The target is a PCI domain-containing protein from Mesangiospermae, and the binder is a 69-residue minibinder.

Target sequence: MTDIDPSVYASYHWFSSQYHKSRQEFAEFYKSALLYLAYMSVESLSDTFKLDFAFDLSLSALLGDNIYNFGELLAHPIIKSLLETKVEWLYDILQAFNSGDLVCYPELCLTHRAALSAQPALVENEKKLLEKINILCLMEIIFRIPSEDRTIPLNIIAERIKLTIKGVENHLIKSLSVNSCYP

Starting binder sequence: ESLSQLLSEMIKDANEKPEKRGEHMQKLGGRLLKRLKSLLKEAKEIVPDGSADERMEMFGKLVKEAIAQ

Predicted starting complex, target first:
Amino acid sequence: MTDIDPSVYASYHWFSSQYHKSRQEFAEFYKSALLYLAYMSVESLSDTFKLDFAFDLSLSALLGDNIYNFGELLAHPIIKSLLETKVEWLYDILQAFNSGDLVCYPELCLTHRAALSAQPALVENEKKLLEKINILCLMEIIFRIPSEDRTIPLNIIAERIKLTIKGVENHLIKSLSVNSCYP
Amino acid sequence: ESLSQLLSEMIKDANEKPEKRGEHMQKLGGRLLKRLKSLLKEAKEIVPDGSADERMEMFGKLVKEAIAQ
Repeated sequence: MTDIDPSVYASYHWFSSQYHKSRQEFAEFYKSALLYLAYMSVESLSDTFKLDFAFDLSLSALLGDNIYNFGELLAHPIIKSLLETKVEWLYDILQAFNSGDLVCYPELCLTHRAALSAQPALVENEKKLLEKINILCLMEIIFRIPSEDRTIPLNIIAERIKLTIKGVENHLIKSLSVNSCYP
Repeated sequence: ESLSQLLSEMIKDANEKPEKRGEHMQKLGGRLLKRLKSLLKEAKEIVPDGSADERMEMFGKLVKEAIAQ
């Protein structure tokens, strides 16, 4: 036997994803879940399954260590399942992370405080989420520097890095309910 | 891995196609966060009895030194 049936690979990745979900291994769930979906047609999945899976996939991307490509996730057809539902706020948070939007994210946390507070994984990992979106914002700022302006003094970048980390360290305690102080 | 090398890589990647932005984010994000947290830890060890502001000033010094390398 030289090849294994694709359905066996799908079953393996499904099983792996559910194992990692039960252990709250977010990054591992994210990777296994995407591999499972690669063997599936999104059209073949029930609406209820798609919504639940998209919700879990979104949380795992936000909370998973070393996951920073949110554009790839947002392009996946299953993520549309969040739209026009009670959990659309999660889609909006993914968009804020994709753009590194330090103004939008705190506003979303304020607007949807009750929904976010009902998710223990998000409540327990506030620092991780702040670190991740701050790094995404910092990278966006650097990536937007025009090529002809590459001579911008590294002192400006260093000061921005300092402010970014200071913001994470200081604002973990002060609540996301205040207007954003980040540029 | 040095902060100077990471920033040089980011600047080089900024010249590439915008559709590769997600790949660059994925490649660099965790490495950048890890390096910055390492420098922050170092600053806290250098000024263990200092105020939060004194530790952040030390962190700023370490970042500038790392970038200058």

Everything reported here, the structures and the effects on binding alike, was computed with a predictive model, and none of it has been confirmed by experiment.

The first step was Arg21Gln, in the binder's second helix. Arg21 formed a salt bridge with the target's Glu140 and also lay against the target's Phe143. For binding to the target, Arg21Gln was predicted to be strongly detrimental, and the starting design was kept. Gln21 still reached both residues, but it met Glu140 through a hydrogen bond alone. The likely reason is the lost positive charge: a neutral side chain cannot pair with a glutamate as strongly as arginine can.

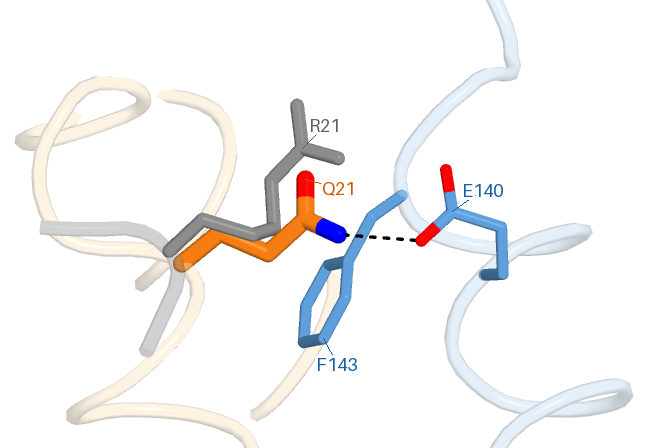
Close-up of Arg21Gln, with the old side chain in gray, the new one in orange and the target's Glu140 and Phe143 in blue. Dashes in these pictures mark polar contacts in a single prediction; the text counts only contacts that most of the models share.

The second step joined two swaps, Gly29Leu + Val63Ser. Gly29, in helix 2, made only slight contact with the target's Tyr68, Ile135 and Met139. Val63, in helix 3, sat against the target's Ala158 and Ile161. When Gly29Leu + Val63Ser was introduced into the best design so far, predicted binding to the target declined sharply, so neither swap was kept. The model gave no dependable placement for either new side chain, and the blame cannot be divided between them. One plausible factor is that serine put a polar group where valine had met two nonpolar residues.

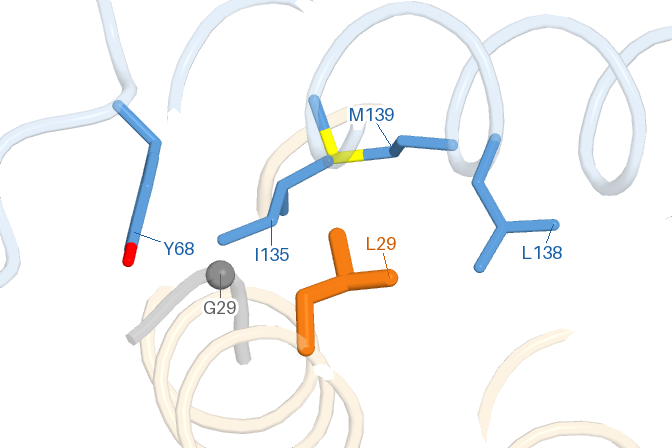
Close-up of Gly29Leu, showing the target's Tyr68, Ile135, Leu138 and Met139.

Next came Lys44Arg, near the end of helix 2, where Lys44 formed a salt bridge with the target's Glu169. For this binder, Lys44Arg was predicted to be binding-neutral, and Lys44 stayed. Arg44 made only a glancing contact with Glu169 in the model. Both side chains are long and positively charged, which may be why exchanging them mattered so little.

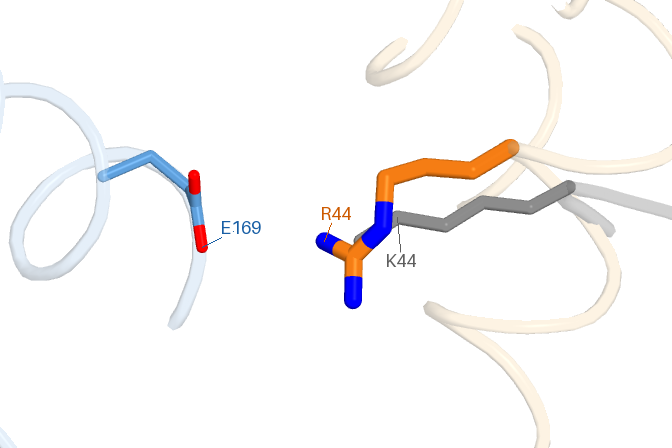
Close-up of Lys44Arg beside the target's Glu169.

The following step was Glu57Arg, in helix 3. Glu57 formed a salt bridge with the target's Lys162, and the swap reversed its charge. For binding to the target, Glu57Arg was predicted to be beneficial, and it was carried forward into a new best design so far. Arg57 itself had no lasting contact with the target. The new contacts appeared in helix 1, where the binder's Leu7 met the target's Ile142, Ile11 met Ile145, and Asn15 met Ser147. The contacts at position 57 do not explain the gain, since a salt bridge was lost there.

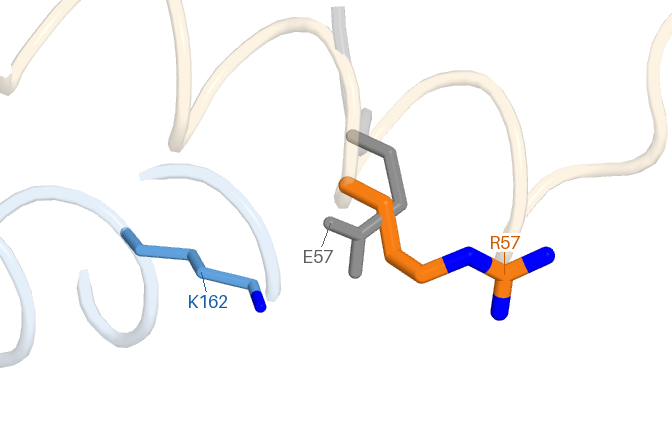
Close-up of Glu57Arg and the target's Lys162.

On that background, Ile11Leu + Gln26Arg was tried. Ile11, in helix 1, touched the target's Ile145 and Ser147. Gln26, in helix 2, used its side chain to hydrogen-bond to the backbone of the target's Asn66, Tyr68 and Asn69. When Ile11Leu + Gln26Arg was introduced, predicted binding to the target fell by a large margin, and the pair was dropped. Neither new side chain was placed reliably, so the two effects cannot be separated. Arginine is bulkier than glutamine and carries a charge, so it may have been a poor replacement in that hydrogen-bonded spot.

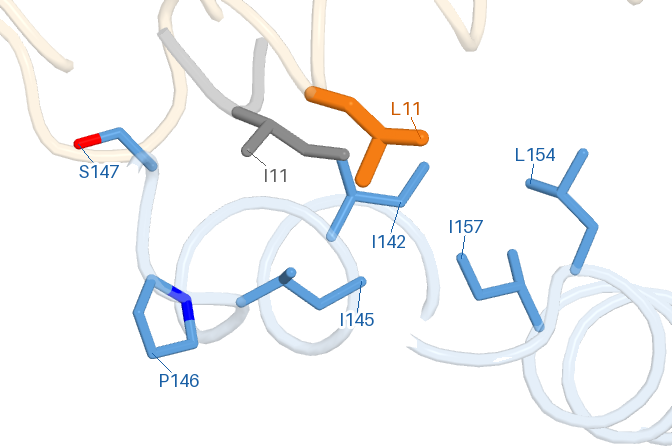
Close-up of Ile11Leu, with the target's Ile142, Ile145, Pro146, Ser147, Leu154 and Ile157.

The next step, Leu33Lys + Leu40Phe, changed two leucines of helix 2. Leu33 rested on the target's Ile135, while Leu40 touched the target's Ile165 and Glu169. For this binder, Leu33Lys + Leu40Phe was predicted to hinder binding, and both leucines were retained. Lys33 kept Ile135 and added a salt bridge with the target's Glu131. Phe40 kept Glu169 but lost Ile165. Elsewhere, the binder's Ile11 lost Ile145 and its Lys44 lost the salt bridge with Glu169. The missing nonpolar contact with Ile165 may have outweighed the new charge pair, though the swaps were not tested apart.

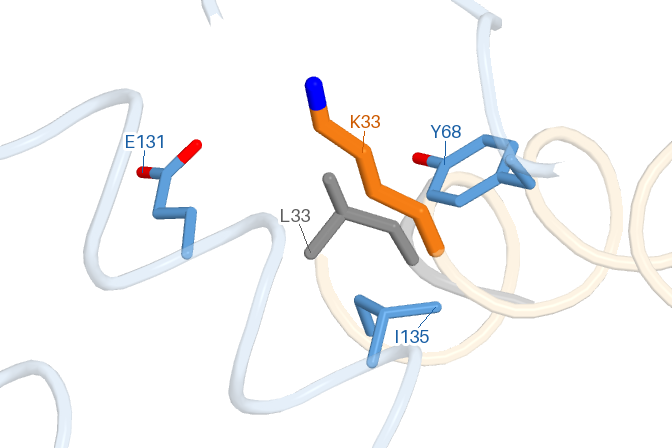
Close-up of Leu33Lys, with the target's Tyr68, Glu131 and Ile135.

Position 26 changed again in Gln26Glu + Lys64Pro. Gln26 still held the backbone of the target's Asn66, Tyr68 and Asn69, and Lys64, in helix 3, lay against the target's Ala158. For binding to the target, Gln26Glu + Lys64Pro was predicted to be detrimental, and it was not kept. Glu26 touched only Asn69 and came close to the target's Glu72, while Pro64 had no lasting contact. The binder's Leu36 also lost Ile165, and its Lys44 lost Glu169. Repulsion between Glu26 and Glu72 probably contributed, but the share due to Pro64 is unknown.

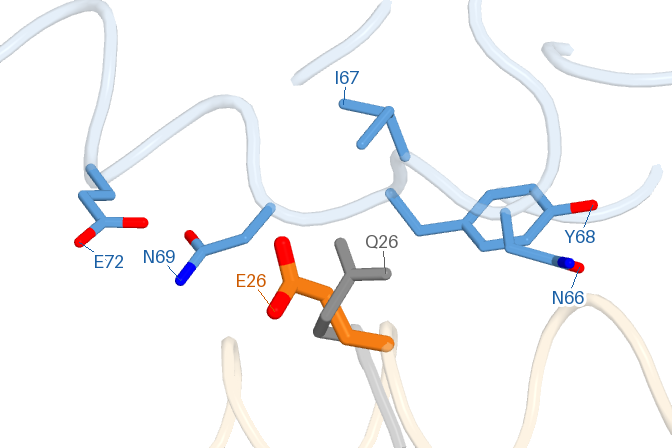
Close-up of Gln26Glu, with the target's Asn66, Ile67, Tyr68, Asn69 and Glu72.

Another pair followed, Gln26Leu + Phe59Trp. The first swap again replaced the glutamine that hydrogen-bonded to the target's backbone at Asn66, Tyr68 and Asn69. The second replaced Phe59, a helix 3 residue in contact with the target's Ile161, Lys162 and Ile165. When Gln26Leu + Phe59Trp was introduced into the best design so far, predicted binding to the target dropped steeply, and the design was left unchanged. The model could not place either new side chain with confidence. Leucine's side chain cannot form hydrogen bonds, which probably hurt at position 26, but the effect of Trp59 remains unresolved.

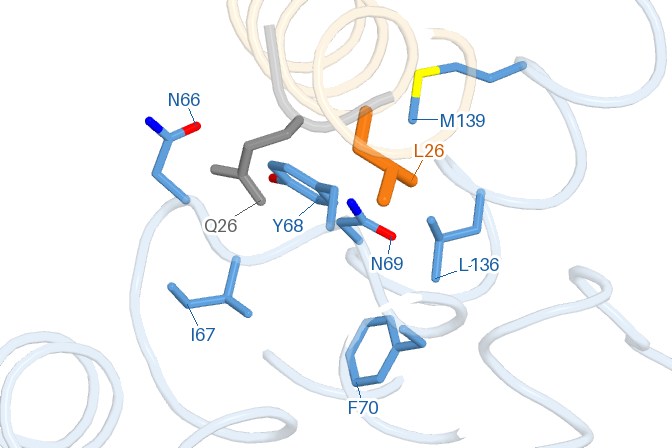
Close-up of Gln26Leu, with the variant laid onto the earlier design's pose, showing the target's Asn66, Ile67, Tyr68, Asn69, Phe70, Leu136 and Met139.

A single swap came next, Met25Lys, in helix 2. Met25 touched the target's Tyr68, Met139, Glu140 and Phe143. For this binder, Met25Lys was predicted to be binding-neutral, and Met25 stayed for the time being. Lys25 kept all four contacts, formed a salt bridge with Glu140, and hydrogen-bonded through its side chain to the backbone of the target's Asn98. The backbone of the binder's Gly30 also gained a hydrogen bond to the target's Asn66. Against that, the binder's Ile11 lost Ile145 and its Asn15 lost Ser147. These losses in helix 1 may have offset the new polar contacts.

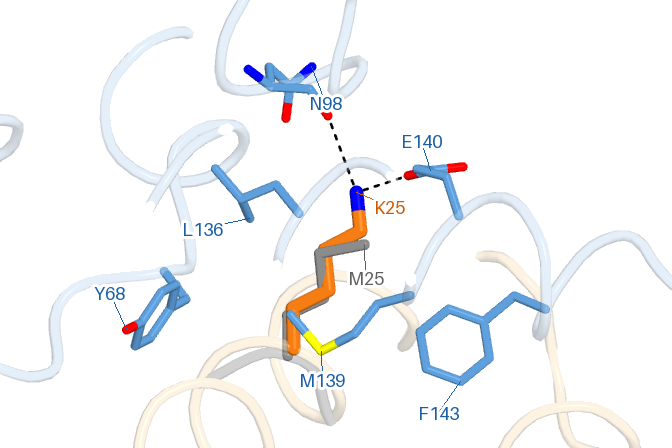
Close-up of Met25Lys, with the target's Tyr68, Asn98, Leu136, Met139, Glu140 and Phe143.

Met25Ile tested a different side chain in the same place, again replacing the methionine that reached the target's Tyr68, Met139, Glu140 and Phe143. For binding to the target, Met25Ile was predicted to be highly detrimental, and it was discarded. Ile25 kept every contact except Glu140. The binder's Leu33 and Lys37 gained contact with the target's Glu131, but in helix 1 Leu7 lost Ile142, Met10 lost Phe143 and Ile11 lost Ile145. Isoleucine is shorter than methionine or lysine and branched near the backbone, so it probably filled this site less well.

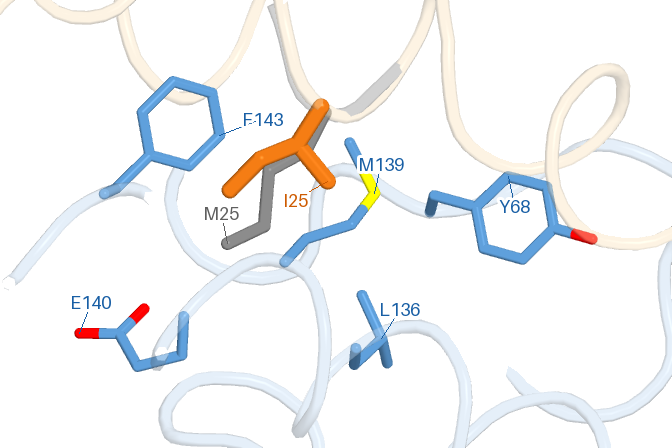
Close-up of Met25Ile, with the target's Tyr68, Leu136, Met139, Glu140 and Phe143.

The step after that was Leu3Lys + Leu40Ile. Leu3, near the start of helix 1, only grazed the target's Ile161, whereas Leu40, in helix 2, lay against the target's Ile165 and Glu169. When Leu3Lys + Leu40Ile was introduced, predicted binding to the target worsened greatly, and neither swap was adopted. The model settled on no trustworthy position for either residue, so the contacts offer no explanation, and the pair alone does not show which swap mattered.

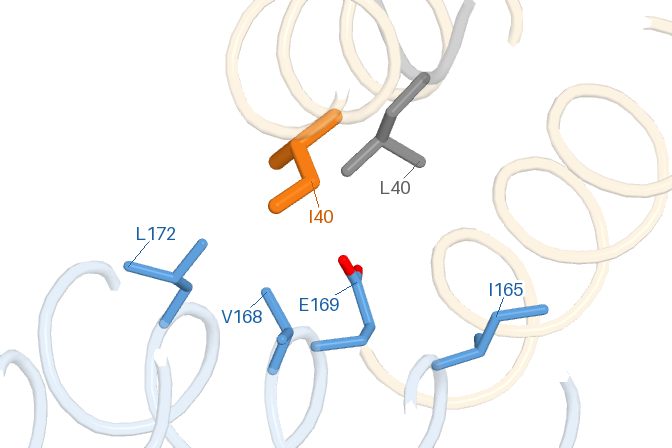
Close-up of Leu40Ile from the paired step, with the target's Ile165, Val168, Glu169 and Leu172.

Leu40Ile was then made by itself, replacing the same leucine and its contacts with the target's Ile165 and Glu169. For this binder, Leu40Ile alone was predicted to hinder binding severely, and Leu40 was kept. Ile40 held on to Ile165 but lost Glu169. The backbone of the binder's Gly30 gained a hydrogen bond to Asn66, while Leu7 lost Ile142, Ile11 lost Ile145 and Leu36 lost Ile165. This one swap is therefore enough to account for a large decline, leaving the effect of Leu3Lys open. Leucine and isoleucine are equally greasy, so the difference probably lies in their shape.

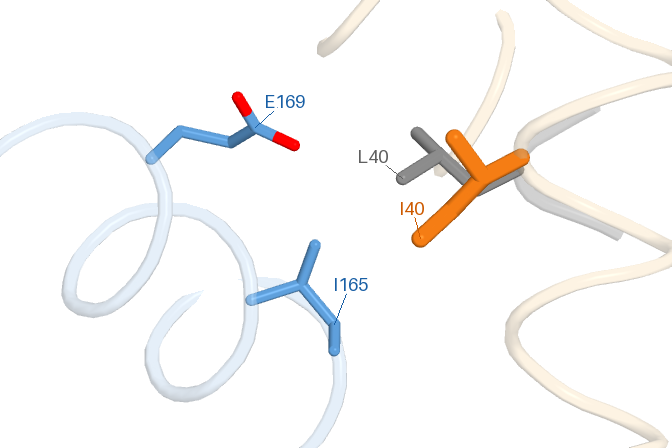
Close-up of Leu40Ile made alone, with the target's Ile165 and Glu169.

Two helix 3 residues changed together in Phe59Asn + Val63Thr. Phe59 covered the target's Ile161, Lys162 and Ile165, and Val63 sat on Ala158 and Ile161. For binding to the target, Phe59Asn + Val63Thr was predicted to be strongly detrimental, and both original residues remained. Neither replacement was placed with any certainty. Both swaps put polar groups against a largely nonpolar patch, which is a likely cause, although their separate costs are unknown.

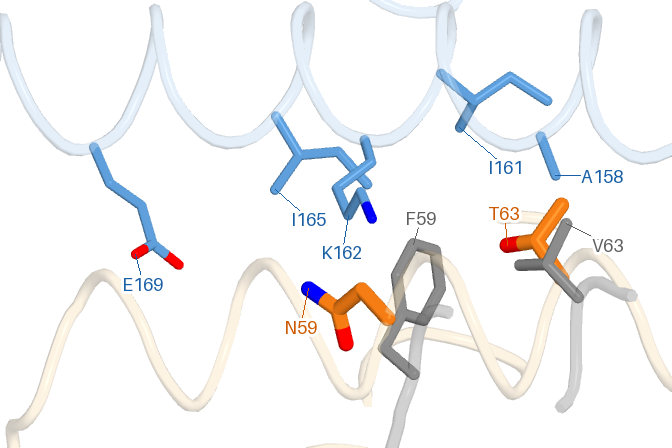
Close-up of Phe59Asn + Val63Thr, with the target's Ala158, Ile161, Lys162, Ile165 and Glu169.

The next step, Val47Ala + Arg57Glu, paired a loop swap with a return to the original residue at position 57. Neither Val47 nor Arg57 had a lasting contact with the target. When Val47Ala + Arg57Glu was introduced into the best design so far, predicted binding to the target declined, and Arg57 was retained. Glu57 re-formed its salt bridge with the target's Lys162, and Ala47 touched nothing. Meanwhile, the binder's Ile11 lost Ile145, Leu36 lost Ile165 and Lys44 lost Glu169. The result agrees with the earlier gain from Glu57Arg, but Val47Ala may have contributed, and the contacts at position 57 still do not explain the preference.

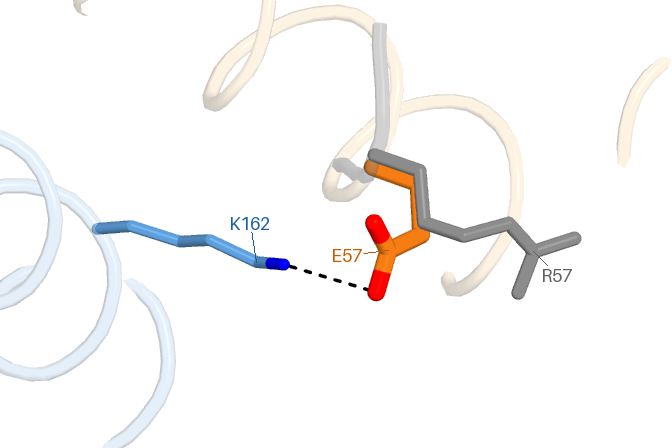
Close-up of Arg57Glu and the target's Lys162.

Met25Lys returned with a partner in Met25Lys + Leu28Tyr. Met25 touched the target's Tyr68, Met139, Glu140 and Phe143, and Leu28, also in helix 2, had only faint contact with Met139 and Phe143. For this binder, Met25Lys + Leu28Tyr was predicted to help binding, and the pair was carried forward as the new best design so far. Lys25 again kept its four neighbors, with the Glu140 salt bridge and the side-chain hydrogen bond to the backbone of Asn98. Tyr28 settled against Phe143, and the binder's Leu33 gained Glu131. Because Met25Lys alone had been neutral, contact between the aromatic Tyr28 and Phe143 may have tipped the balance, but Leu28Tyr was never tested alone.

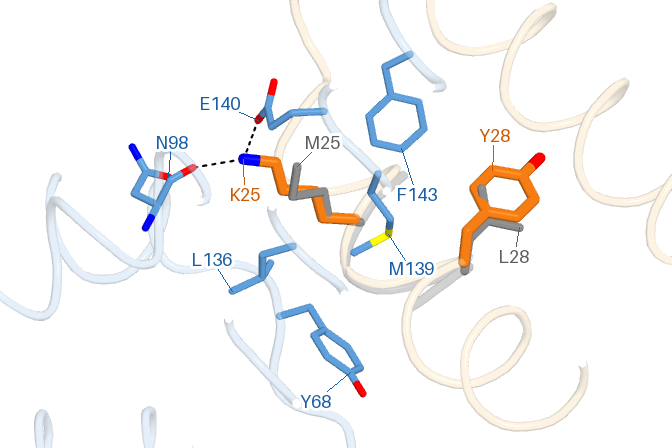
Close-up of Met25Lys + Leu28Tyr, with the target's Tyr68, Asn98, Leu136, Met139, Glu140 and Phe143.

The last step was Lys64Asp, in helix 3, where Lys64 lay against the target's Ala158. For binding to the target, Lys64Asp was predicted to be neutral, and Lys64 stayed. Asp64 formed a salt bridge with the target's Lys162 but also came near the target's Glu159. The binder's Leu7 gained Ile157 and its Met56 gained Glu169, while Leu33 lost Glu131 and Phe59 lost Lys162. Attraction to Lys162 and repulsion from Glu159 may roughly have cancelled.

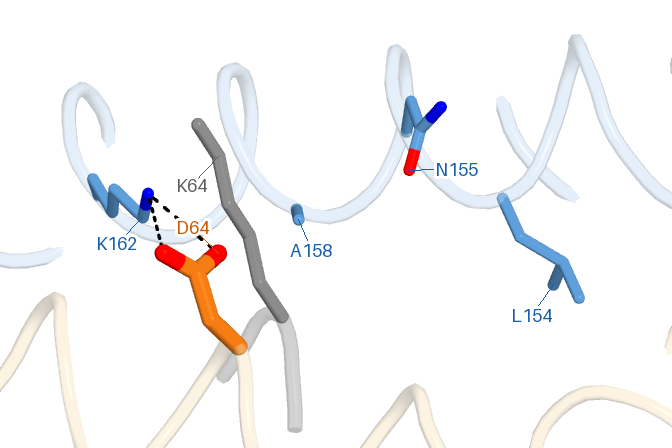
Close-up of Lys64Asp, with the target's Leu154, Asn155, Ala158 and Lys162.

The overall best design therefore carried Glu57Arg + Met25Lys + Leu28Tyr, and its predicted binding was far better than that of the starting design.

Final binder sequence: ESLSQLLSEMIKDANEKPEKRGEHKQKYGGRLLKRLKSLLKEAKEIVPDGSADERMRMFGKLVKEAIAQ

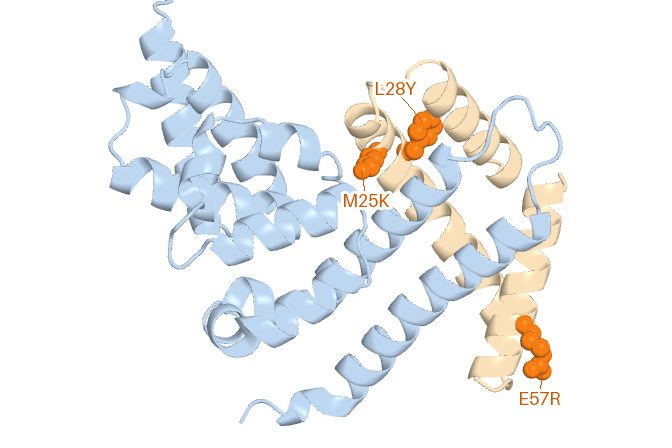
The whole final complex, with the target in pale blue, the binder in pale orange and the side chains that differ from the start as orange spheres.

Taken together, the predictions favor a binder whose second helix carries much of the interface. At position 21, they favor a positive charge facing the target's Glu140. Position 25 wants a long, unbranched side chain: methionine and lysine were equivalent when compared directly, while isoleucine was much worse. Glutamine is the safest choice at position 26, where its side chain holds the target's backbone around Asn66 to Asn69. Arginine, glutamate and leucine all appeared there in losing pairs, though none was isolated. Tyrosine at position 28 looks promising beside Phe143, but only in company with Lys25.

Farther along that helix, Leu40 appears sensitive to shape, since isoleucine alone was costly and phenylalanine fared poorly in a pair. Leu32, Leu33 and Leu36 supply more nonpolar contact, with Leu138, Ile135, Ile161 and Ile165 of the target. Lys37 and Lys44 face the target's Glu131 and Glu169, and at position 44 arginine served about as well as lysine.

In helix 3, the predictions favor keeping Phe59 and Val63 nonpolar against the target's Ala158, Ile161 and Ile165, although their replacements were tested only in combinations. Arginine is preferred to glutamate at position 57, for reasons the contacts do not reveal, and position 64 tolerates either lysine or aspartate. In helix 1, Leu7, Met10 and Ile11 offer nonpolar contact, and Asn15 hydrogen-bonds through its side chain to the target's backbone at Ile145 and Ser147. What the predictions advise against is removing the positive charge at position 21, placing a negative charge near Glu72, branching the side chain at position 25 or 40, and putting polar groups on the nonpolar patch under helix 3.